Researcher: The target is the phosphohistidine phosphatase SixA, from bacteria. Its sequence is: MQLWLIRHGECETNAASDEARLLTPRGLEDVAKVAAHVSVRAEDFPAALLSSPFRRAQQTAEAFRAPWGLEIETVPWLLPLSGVAAALDELRKRPEERLALVGHMPNLGLLLAALLWGLPPREAVLPRAAAALLELPAWEPGAATLKLFIKPEEIP
The binder we start from, a small protein of 87 residues, is: MKILERKAKIGDEEFTGILNLNKLPSNDKPKKTYGLSNEKSNKLYLIQASLDGTPKILGEDDDIDDKEKIDEAAKEVTKKIIEYIKK

Modelled complex:
Amino acid sequence: MQLWLIRHGECETNAASDEARLLTPRGLEDVAKVAAHVSVRAEDFPAALLSSPFRRAQQTAEAFRAPWGLEIETVPWLLPLSGVAAALDELRKRPEERLALVGHMPNLGLLLAALLWGLPPREAVLPRAAAALLELPAWEPGAATLKLFIKPEEIP
Amino acid sequence: MKILERKAKIGDEEFTGILNLNKLPSNDKPKKTYGLSNEKSNKLYLIQASLDGTPKILGEDDDIDDKEKIDEAAKEVTKKIIEYIKK
């Protein structure tokens, strides 16, 4: 199985609410750059693209929709504080062997560490607009190996 | 699952590197990722360990007050991981 973990891009602090915060122009540029970069790796294309309902996550997921040929599925368990146990329970229910998740810190950082090294996790650092690709035989803590770690500033 | 732990003390701070023993660098796969944490922080930095002993920090927080300490800790912990493998 494969799992992309994608943190939303840089966002503005200026909004009616936290959930309404939009990506900055730099954040939009960064996520588009990462999405274009991963589009050349057909062997790593996910079969489903899941996103937090927050605007900054939706905008981030939008950058991947066309390059991967997927529609965005909005899920509540990708909110910033949703927790690792909820994420694992939902992943185990999925029929797809290749998934992409667009979300936030700390949730994605905790999930990343839990899948790599088990429970209880510390918050692994996943920069804004970064994408991590995991390979794993099962949706179990400690089962994953990191295949790719992509940052927009490292793309030529 | 078994965890390899290696520590580095940089100034007054202790850093712990954690790596799955089933996922050590080898001639076939010479680079593997371990987690580096400081006991004063809830953060875990992803570090790529190479058989040549050169670490690469894969992600960094915007708060980099401790960047030099993290770099130094990664060098020491990676060296200790490679020493374990060569036994």
């Amino acid at each position: 199985m494969q799992l992309w973990l994608i943190r939303h891009g840089e966002c503005e602090t200026n909004a009616a609410s936290d959930e309404a915060r939009l990506l900055t122009p730099r954040g939009l540029e960064d996520v588009a750059k990462v999405a274009a970069h991963v589009s050349v790796r057909a062997e790593d294309f996910p079969a489903a693209l899941l996103s937090s309902p927050f605007r900054r996550a939706q905008q981030t997921a939008e950058a991947f929709r066309a390059p991967w040929g997927l529609e965005i599925e909005t899920v509540p368990w990708l909110l910033p504080l949703s927790g690792v146990a909820a994420a694992l329970d939902e992943l185990r229910k999925r029929p797809e062997e290749r998934l992409a998740l667009v979300g936030h810190m700390p949730n994605l950082g905790l999930l990343l560490a839990a899948l790599l090294w088990g429970l209880p996790p510390r918050e692994a650092v996943l920069p804004r607009a970064a994408a991590a690709l995991l390979e794993l035989p099962a949706w179990e803590p400690g089962a994953a190996t990191l295949k790719l770690f992509i940052k927009p500033e490292e793309i030529p | 699952m078994k965890i390899l732990e290696r520590k580095a003390k940089i100034g007054d701070e202790e850093f712990t590197g954690i790596l799955n023993l089933n996922k050590l660098p080898s001639n076939d796969k010479p680079k593997k990722t371990y987690g580096l944490s400081n006991e004063k922080s809830n953060k875990l930095y992803l570090i790529q360990a190479s058989l040549d002993g050169t670490p690469k920090i894969l992600g960094e927080d915007d708060d980099i007050d401790d960047k030099e300490k993290i770099d130094e800790a990664a060098k020491e912990v990676t060296k200790k991981i490679i020493e374990y493998i060569k036994k």
Nobody has measured whether any of these designs binds; the structures and the outcomes we discuss are all computed. The first variant carries K43I, in a binder strand. Which direction does the affinity for the target move with this mutation?

Modeller: Downward, and by a large margin, in the predictions. The starting design remains the current lead. K43 rests against the target's V125, whereas I43 sits against the target's E123. Binder residues S37 and N38 also lose their modelled contacts with the target's R122. A likely factor is that isoleucine has no positive charge to offer the acidic E123.

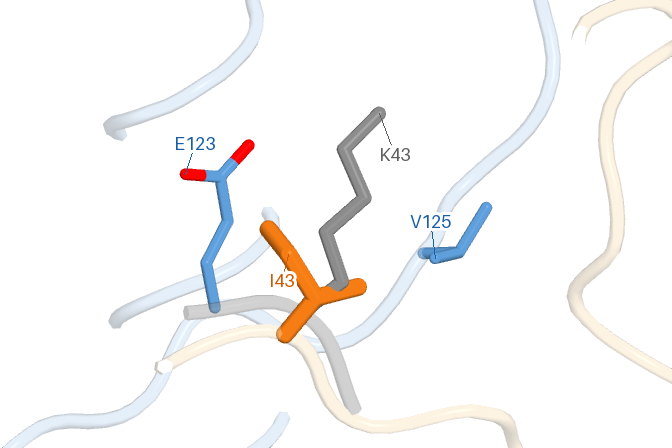
Close-up of K43I, with the old side chain in gray, the new one in orange and the target's E123 and V125 in blue. In every panel, a dashed line is a polar contact in that particular model; the text goes by what most predictions agree on, which may be fewer bonds.

Researcher: Next is G35Y, in another binder strand, tried on the same lead. Is binding impaired by it?

Modeller: Yes, severely impaired, according to the model, so the lead stays. G35 only grazes the target's W117. Y35 lies against W117 and L119, yet three other binder residues lose contacts: M1 with the target's G142, I18 with W117 and S37 with R122. My inference is that the bulky ring takes up room the neighbours need, so its own new contacts don't pay for themselves.

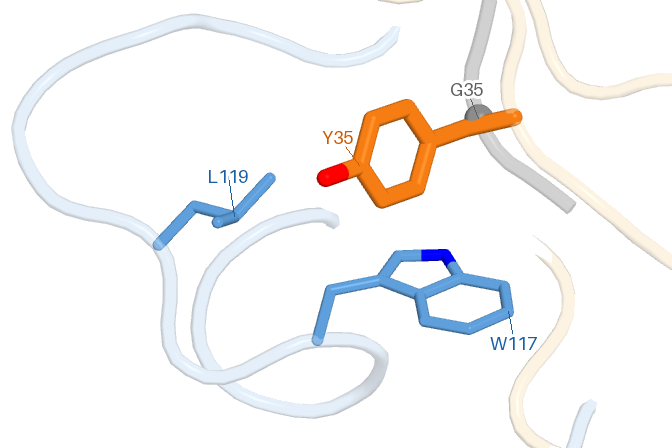
Close-up of G35Y beside the target's W117 and L119.

Researcher: The third variant combines I18R and L44E, both in strands, with E60V in a loop. Would these mutations help or hurt the interaction with the target?

Modeller: Neither, really; predicted binding is about the same, and the current lead is kept. I18 covers the target's W117, while R18 comes close to R122, a like charge. L44 touches W117, R122 and A124; E44 keeps the first two and the backbone pairing with E123 and V125. Position 60 stays at the edge of V125 and P127, and N38 loses its backbone hydrogen bond to R122. Possibly E44's negative charge near R122 offsets the repulsion from R18, but the mutations weren't separated.

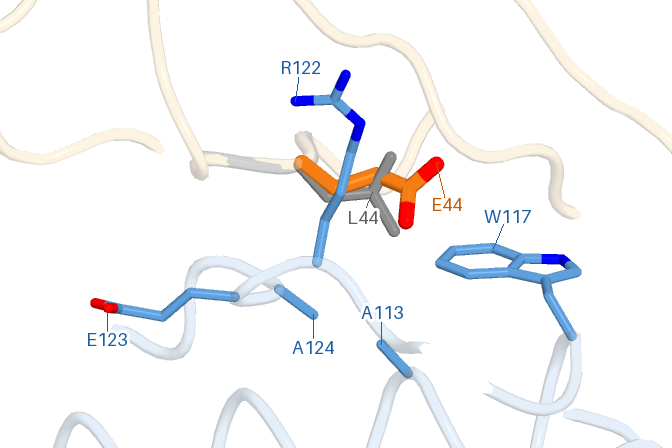
Close-up of L44E among the target's A113, W117, R122, E123 and A124.

Researcher: Now K23W, in a binder loop, again on the starting design. Is the variant worth pursuing for binding?

Modeller: No, it is predicted to bind far worse, and the lead doesn't change. The side chain of K23 hydrogen-bonds to the target's backbone at A143 and A144. W23 loses both bonds and leans on T145 instead. The likely reason is polarity: a large, mostly greasy ring replaces a charged group that was meeting polar backbone.

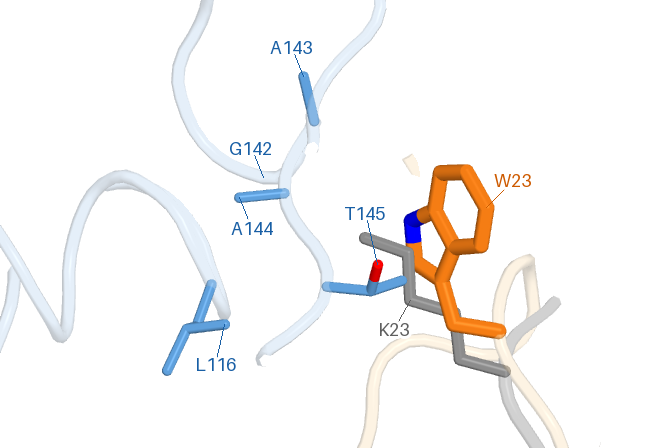
Close-up of K23W near the target's L116, G142, A143, A144 and T145.

Researcher: L58I is a subtle one, in a loop. Which direction does the affinity for the target move?

Modeller: Downward, plainly though not drastically, by prediction; the starting design still leads. I58 does what L58 did: it touches the target's F149, and its backbone hydrogen-bonds to K151. The one listed loss is elsewhere, between the binder's L44 and the target's A124. The contacts don't really explain the drop.

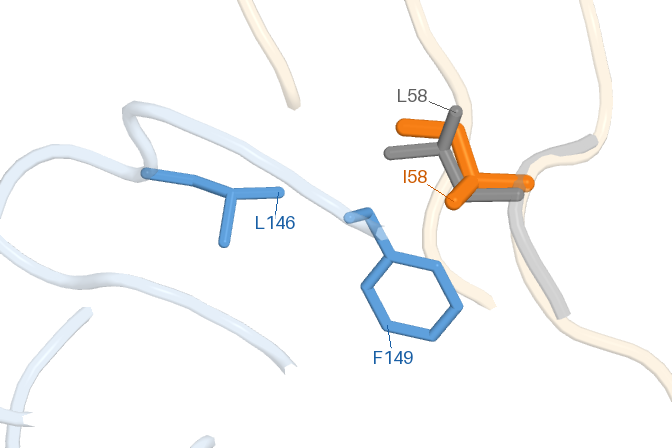
Close-up of L58I with the target's L146 and F149.

Researcher: Then a triple variant of the same lead: K43G and L44F in a strand, plus L58M in the loop. Is binding impaired?

Modeller: Yes, badly, as far as the model can tell, and the lead stands. Before the change, K43 meets the target's V125, L44 covers W117, R122 and A124, and L58 sits on F149. For the variant, the model settles on no reliable placement, so there are no new contacts to interpret. Nor can we say which of the three mutations does the damage.

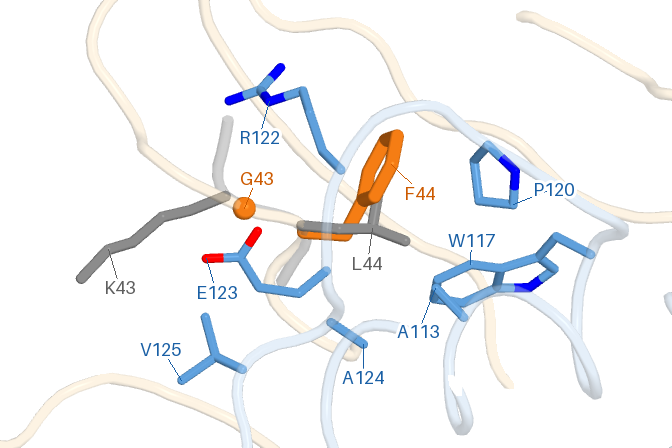
Close-up of L44F and K43G, with the target's A113, W117, P120, R122, E123, A124 and V125.

Researcher: Another triple: K43I in the strand, with E60Y and D62E in the loop. Would these help or hurt the interaction with the target?

Modeller: Help, the predictions say, and plainly; this variant becomes the current lead. D62 forms a salt bridge with the target's R128, while E62 pairs with both R7 and R128. I43 again sits by E123, and Y60 stays as marginal as E60 was. N20 gains a side-chain hydrogen bond to the backbone of L116 and S37 one to R122, though N38 and S41 lose their backbone bonds to R122. Glutamate's extra length may help it serve two arginines. Still, the credit can't be divided, and K43I alone was predicted to be far worse.

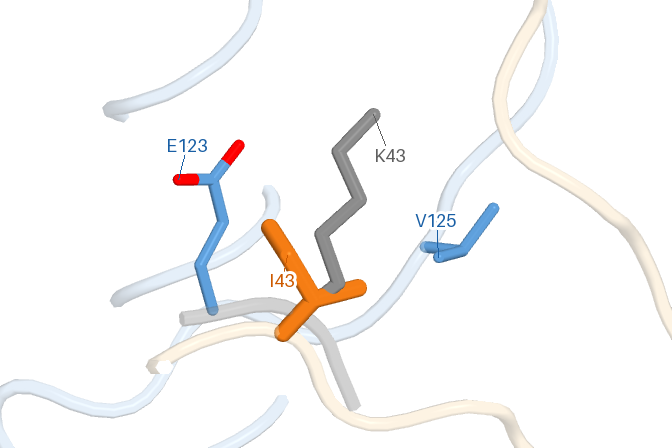
Close-up of K43I with the target's E123 and V125.

Researcher: On this new lead, K29R changes a loop residue. Is the variant worth pursuing for binding?

Modeller: Not for binding; it's predicted to be about the same, and the lead is kept. K29 sits at the fringe, near the target's E135, and R29 is just as peripheral, near T145. Swapping one positive charge for another at the margin plausibly changes little.

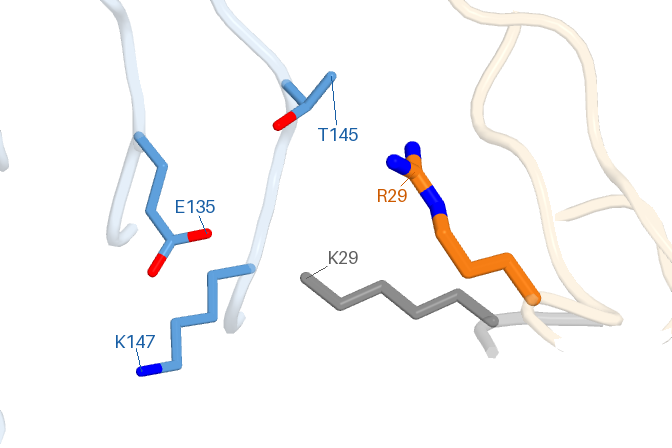
Close-up of K29R near the target's E135, T145 and K147.

Researcher: Next, I18E and L44F in strands, together with N42Y in a loop. Which direction does the affinity for the target move?

Modeller: Sharply downward in the predictions, so the lead holds. In the lead, I18 covers the target's W117, N42 pairs backbone to backbone with E123, and L44 touches W117, R122 and A124. The variant gets no trustworthy pose, so what replaces those contacts is unknown, and no single mutation can be blamed.

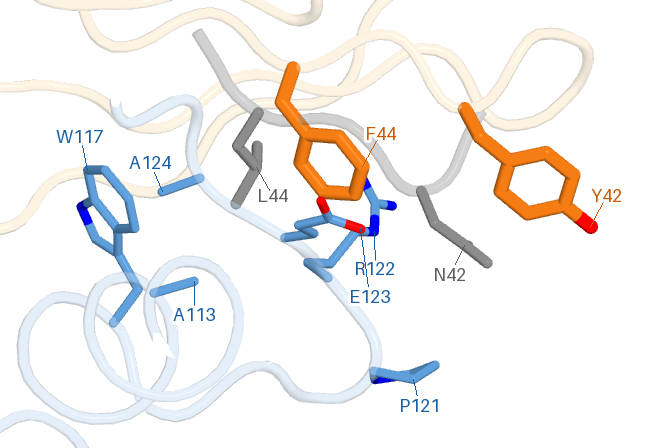
Close-up of L44F and N42Y, laid onto the earlier design's pose, with the target's A113, W117, P121, R122, E123 and A124.

Researcher: L44A tests that strand position on its own. Is binding impaired by it?

Modeller: Yes, plainly impaired by prediction, and the current lead stays. A44 still touches the target's W117 and keeps the backbone pairing with E123 and V125, but the side-chain contacts with R122 and A124 are gone. K23 and S37 pick up contacts elsewhere without making up the difference. The likely reason is size: alanine is too small to cover what leucine covered.

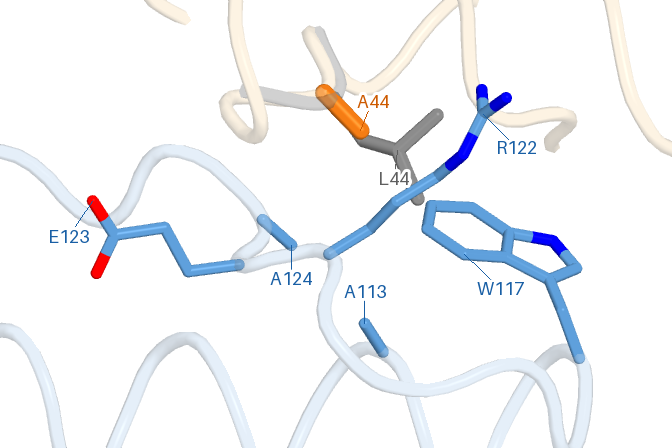
Close-up of L44A with the target's A113, W117, R122, E123 and A124.

Researcher: Now N20Q in a strand, with N27G and E62R in loops. Would these mutations help or hurt the interaction with the target?

Modeller: Hurt, plainly, in the model's estimate; the lead is unchanged. N20's side chain hydrogen-bonds to the target's backbone at L116 and G142, and Q20 only skims that area. Position 27 has no steady contact either way. E62 bridges R7 and R128, whereas R62 places a positive charge near R128. Repulsion there is a likely contributor, but the lost N20 bonds may matter too.

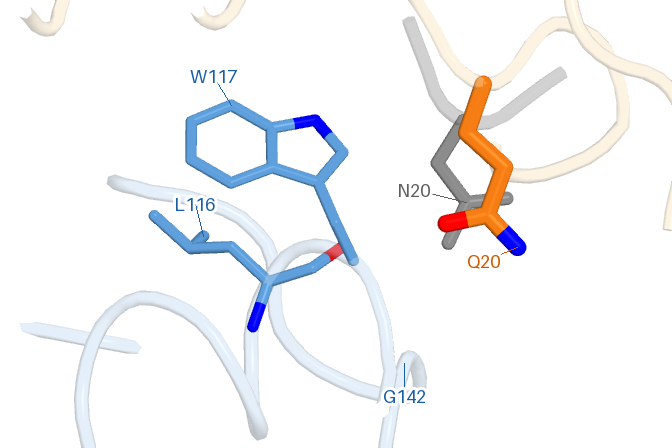
Close-up of N20Q with the target's L116, W117 and G142.

Researcher: What about N42D and L58Y in loops plus I57N in a strand? Is the variant worth pursuing for binding?

Modeller: No, it's predicted to bind far worse, and the lead survives. D42 keeps the backbone pairing with the target's E123, and N57 gives up only a glancing contact with K151. Y58 touches L146 and F149, but position 58 loses its backbone hydrogen bond to K151. Farther off, N20 loses its bonds to L116 and G142, and I18 its contact with W117. The losses are broad, and the mutations can't be told apart.

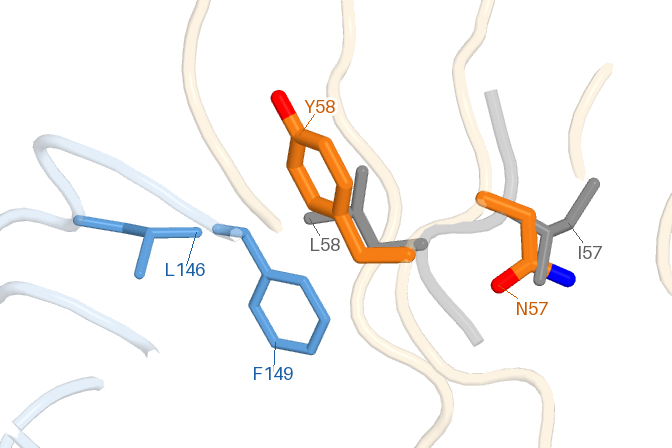
Close-up of L58Y and I57N with the target's L146 and F149.

Researcher: D61P sits in the loop just before E62. Which direction does the affinity for the target move with it?

Modeller: Upward, plainly, in the predictions, and this variant takes over as the current lead. D61 only grazes the target's V125; P61 rests firmly against it. N38 and S41 regain their backbone hydrogen bonds to R122, while N20 loses its bond to L116. A nonpolar side chain probably suits V125 better than a charged one.

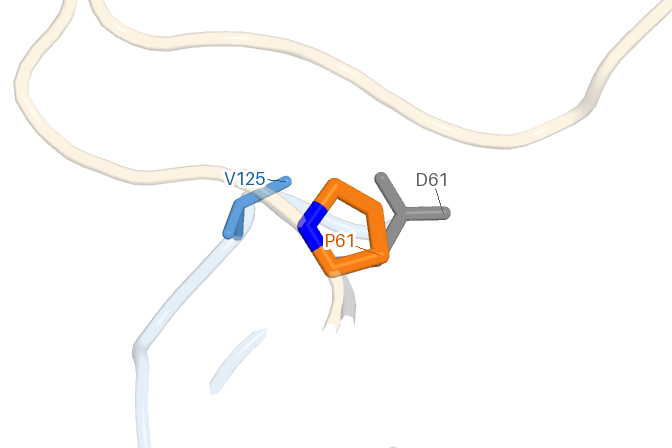
Close-up of D61P against the target's V125.

Researcher: On that lead, Y34L and G35I change a strand and L58V the loop. Is binding impaired?

Modeller: Yes, heavily, by prediction, so the lead remains. L34 loses Y34's slight contact with the target's W117, while I35 now presses on W117. V58 keeps both the F149 contact and the backbone bond to K151. S37 loses R122, and L46 trades W117 for L116. Bulk at position 35 may again be a problem, as with G35Y, but this variant doesn't isolate it.

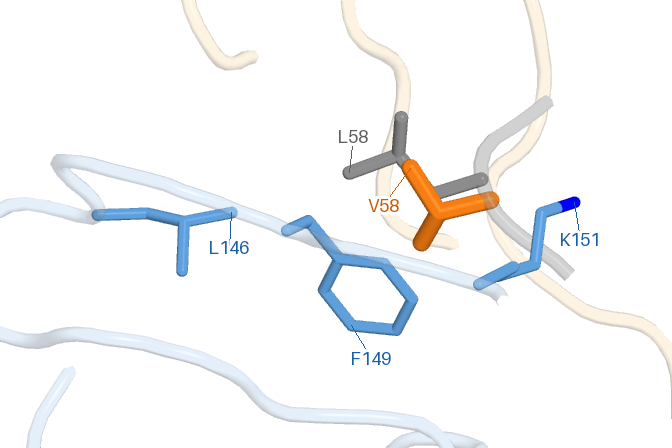
Close-up of L58V with the target's L146, F149 and K151.

Researcher: I18Y is a single strand change. Would it help or hurt the interaction with the target?

Modeller: Neither, really; predicted binding is about the same, and the lead stays put. I18 covers the target's W117. Y18 has a backbone hydrogen bond to W117, touches L119 and R122, and hydrogen-bonds to R122. Against that, N38 loses its backbone bond to R122, and L46 its contact with L112. The gains and losses appear to cancel.

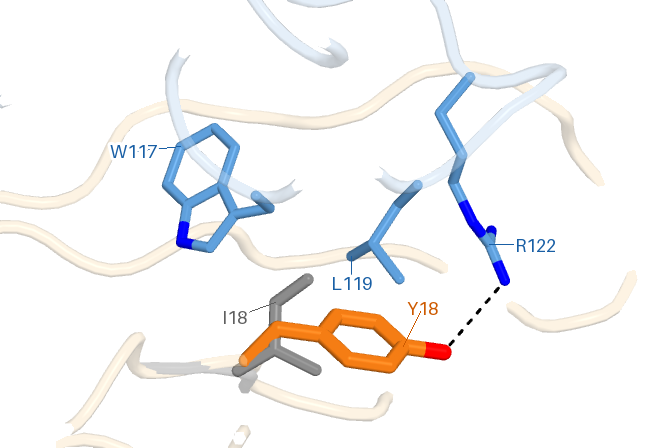
Close-up of I18Y with the target's W117, L119 and R122.

Researcher: And its neighbour, L19F? Is this variant worth pursuing for binding?

Modeller: Not for binding; the prediction is about the same, and the lead is kept. Both L19 and F19 merely brush the target's W117. K23 gains a hydrogen bond to the backbone of A144, with no clear benefit. A larger greasy side chain probably matters little where contact is so slight.

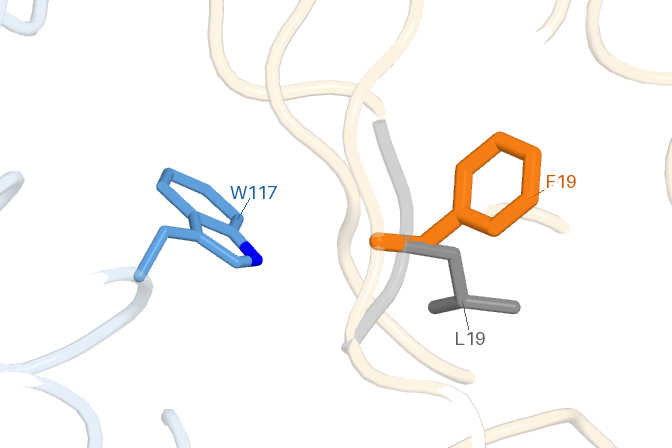
Close-up of L19F near the target's W117.

Researcher: L46H changes a central strand residue. Which direction does the affinity for the target move?

Modeller: Far downward, the model predicts, and the lead is not replaced. L46 touches the target's L112, W117 and F149. H46 keeps all three, adds A124 and even hydrogen-bonds to the backbone of V125. Elsewhere, M1 loses W117 and K56 its salt bridge with E154. The likely cost is polarity: histidine is a poor match for such greasy surroundings.

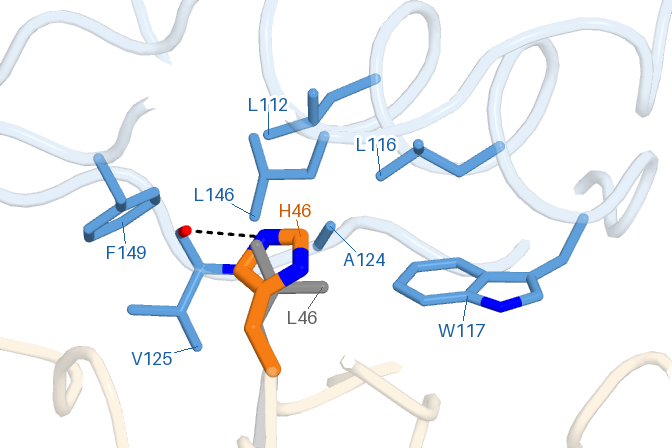
Close-up of L46H among the target's L112, L116, W117, A124, V125, L146 and F149.

Researcher: So which design comes out best overall?

Modeller: The one carrying K43I, E60Y, D62E and D61P, predicted to bind far better than the start. Its sequence is: MKILERKAKIGDEEFTGILNLNKLPSNDKPKKTYGLSNEKSNILYLIQASLDGTPKILGYPEDIDDKEKIDEAAKEVTKKIIEYIKK

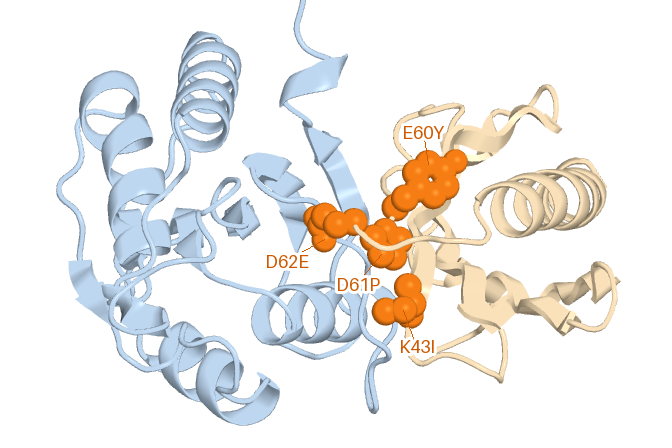
The whole final complex, with the target in pale blue, the binder in pale orange and the side chains that differ from the start as orange spheres.

Researcher: What does this target want from a binder?

Modeller: The predictions favor a greasy core at L44, L46 and L58, facing the target's W117, L112 and F149. L44 needs size, since alanine falls short, although glutamate was tolerated there alongside other changes. L46 should stay nonpolar. L58 is best left as leucine: even isoleucine costs something, for reasons the contacts don't show.

Around that core, polarity matters. K23 should keep a side chain that can bond to the backbone at A143 and A144, not a bulky ring. Position 62 favors an acid facing R7 and R128, and probably glutamate, though that evidence comes from combined mutations. Position 61 suits a compact nonpolar residue against V125.

Avoid bulk at G35, and avoid placing positive charge near R128. Position 43 depends on context: isoleucine hurts alone but sits in the best design. Position 18 accepts tyrosine, and changes at the fringe, such as K29R and L19F, do little. All of this is what the model favors, and only an experiment can show whether the protein binds.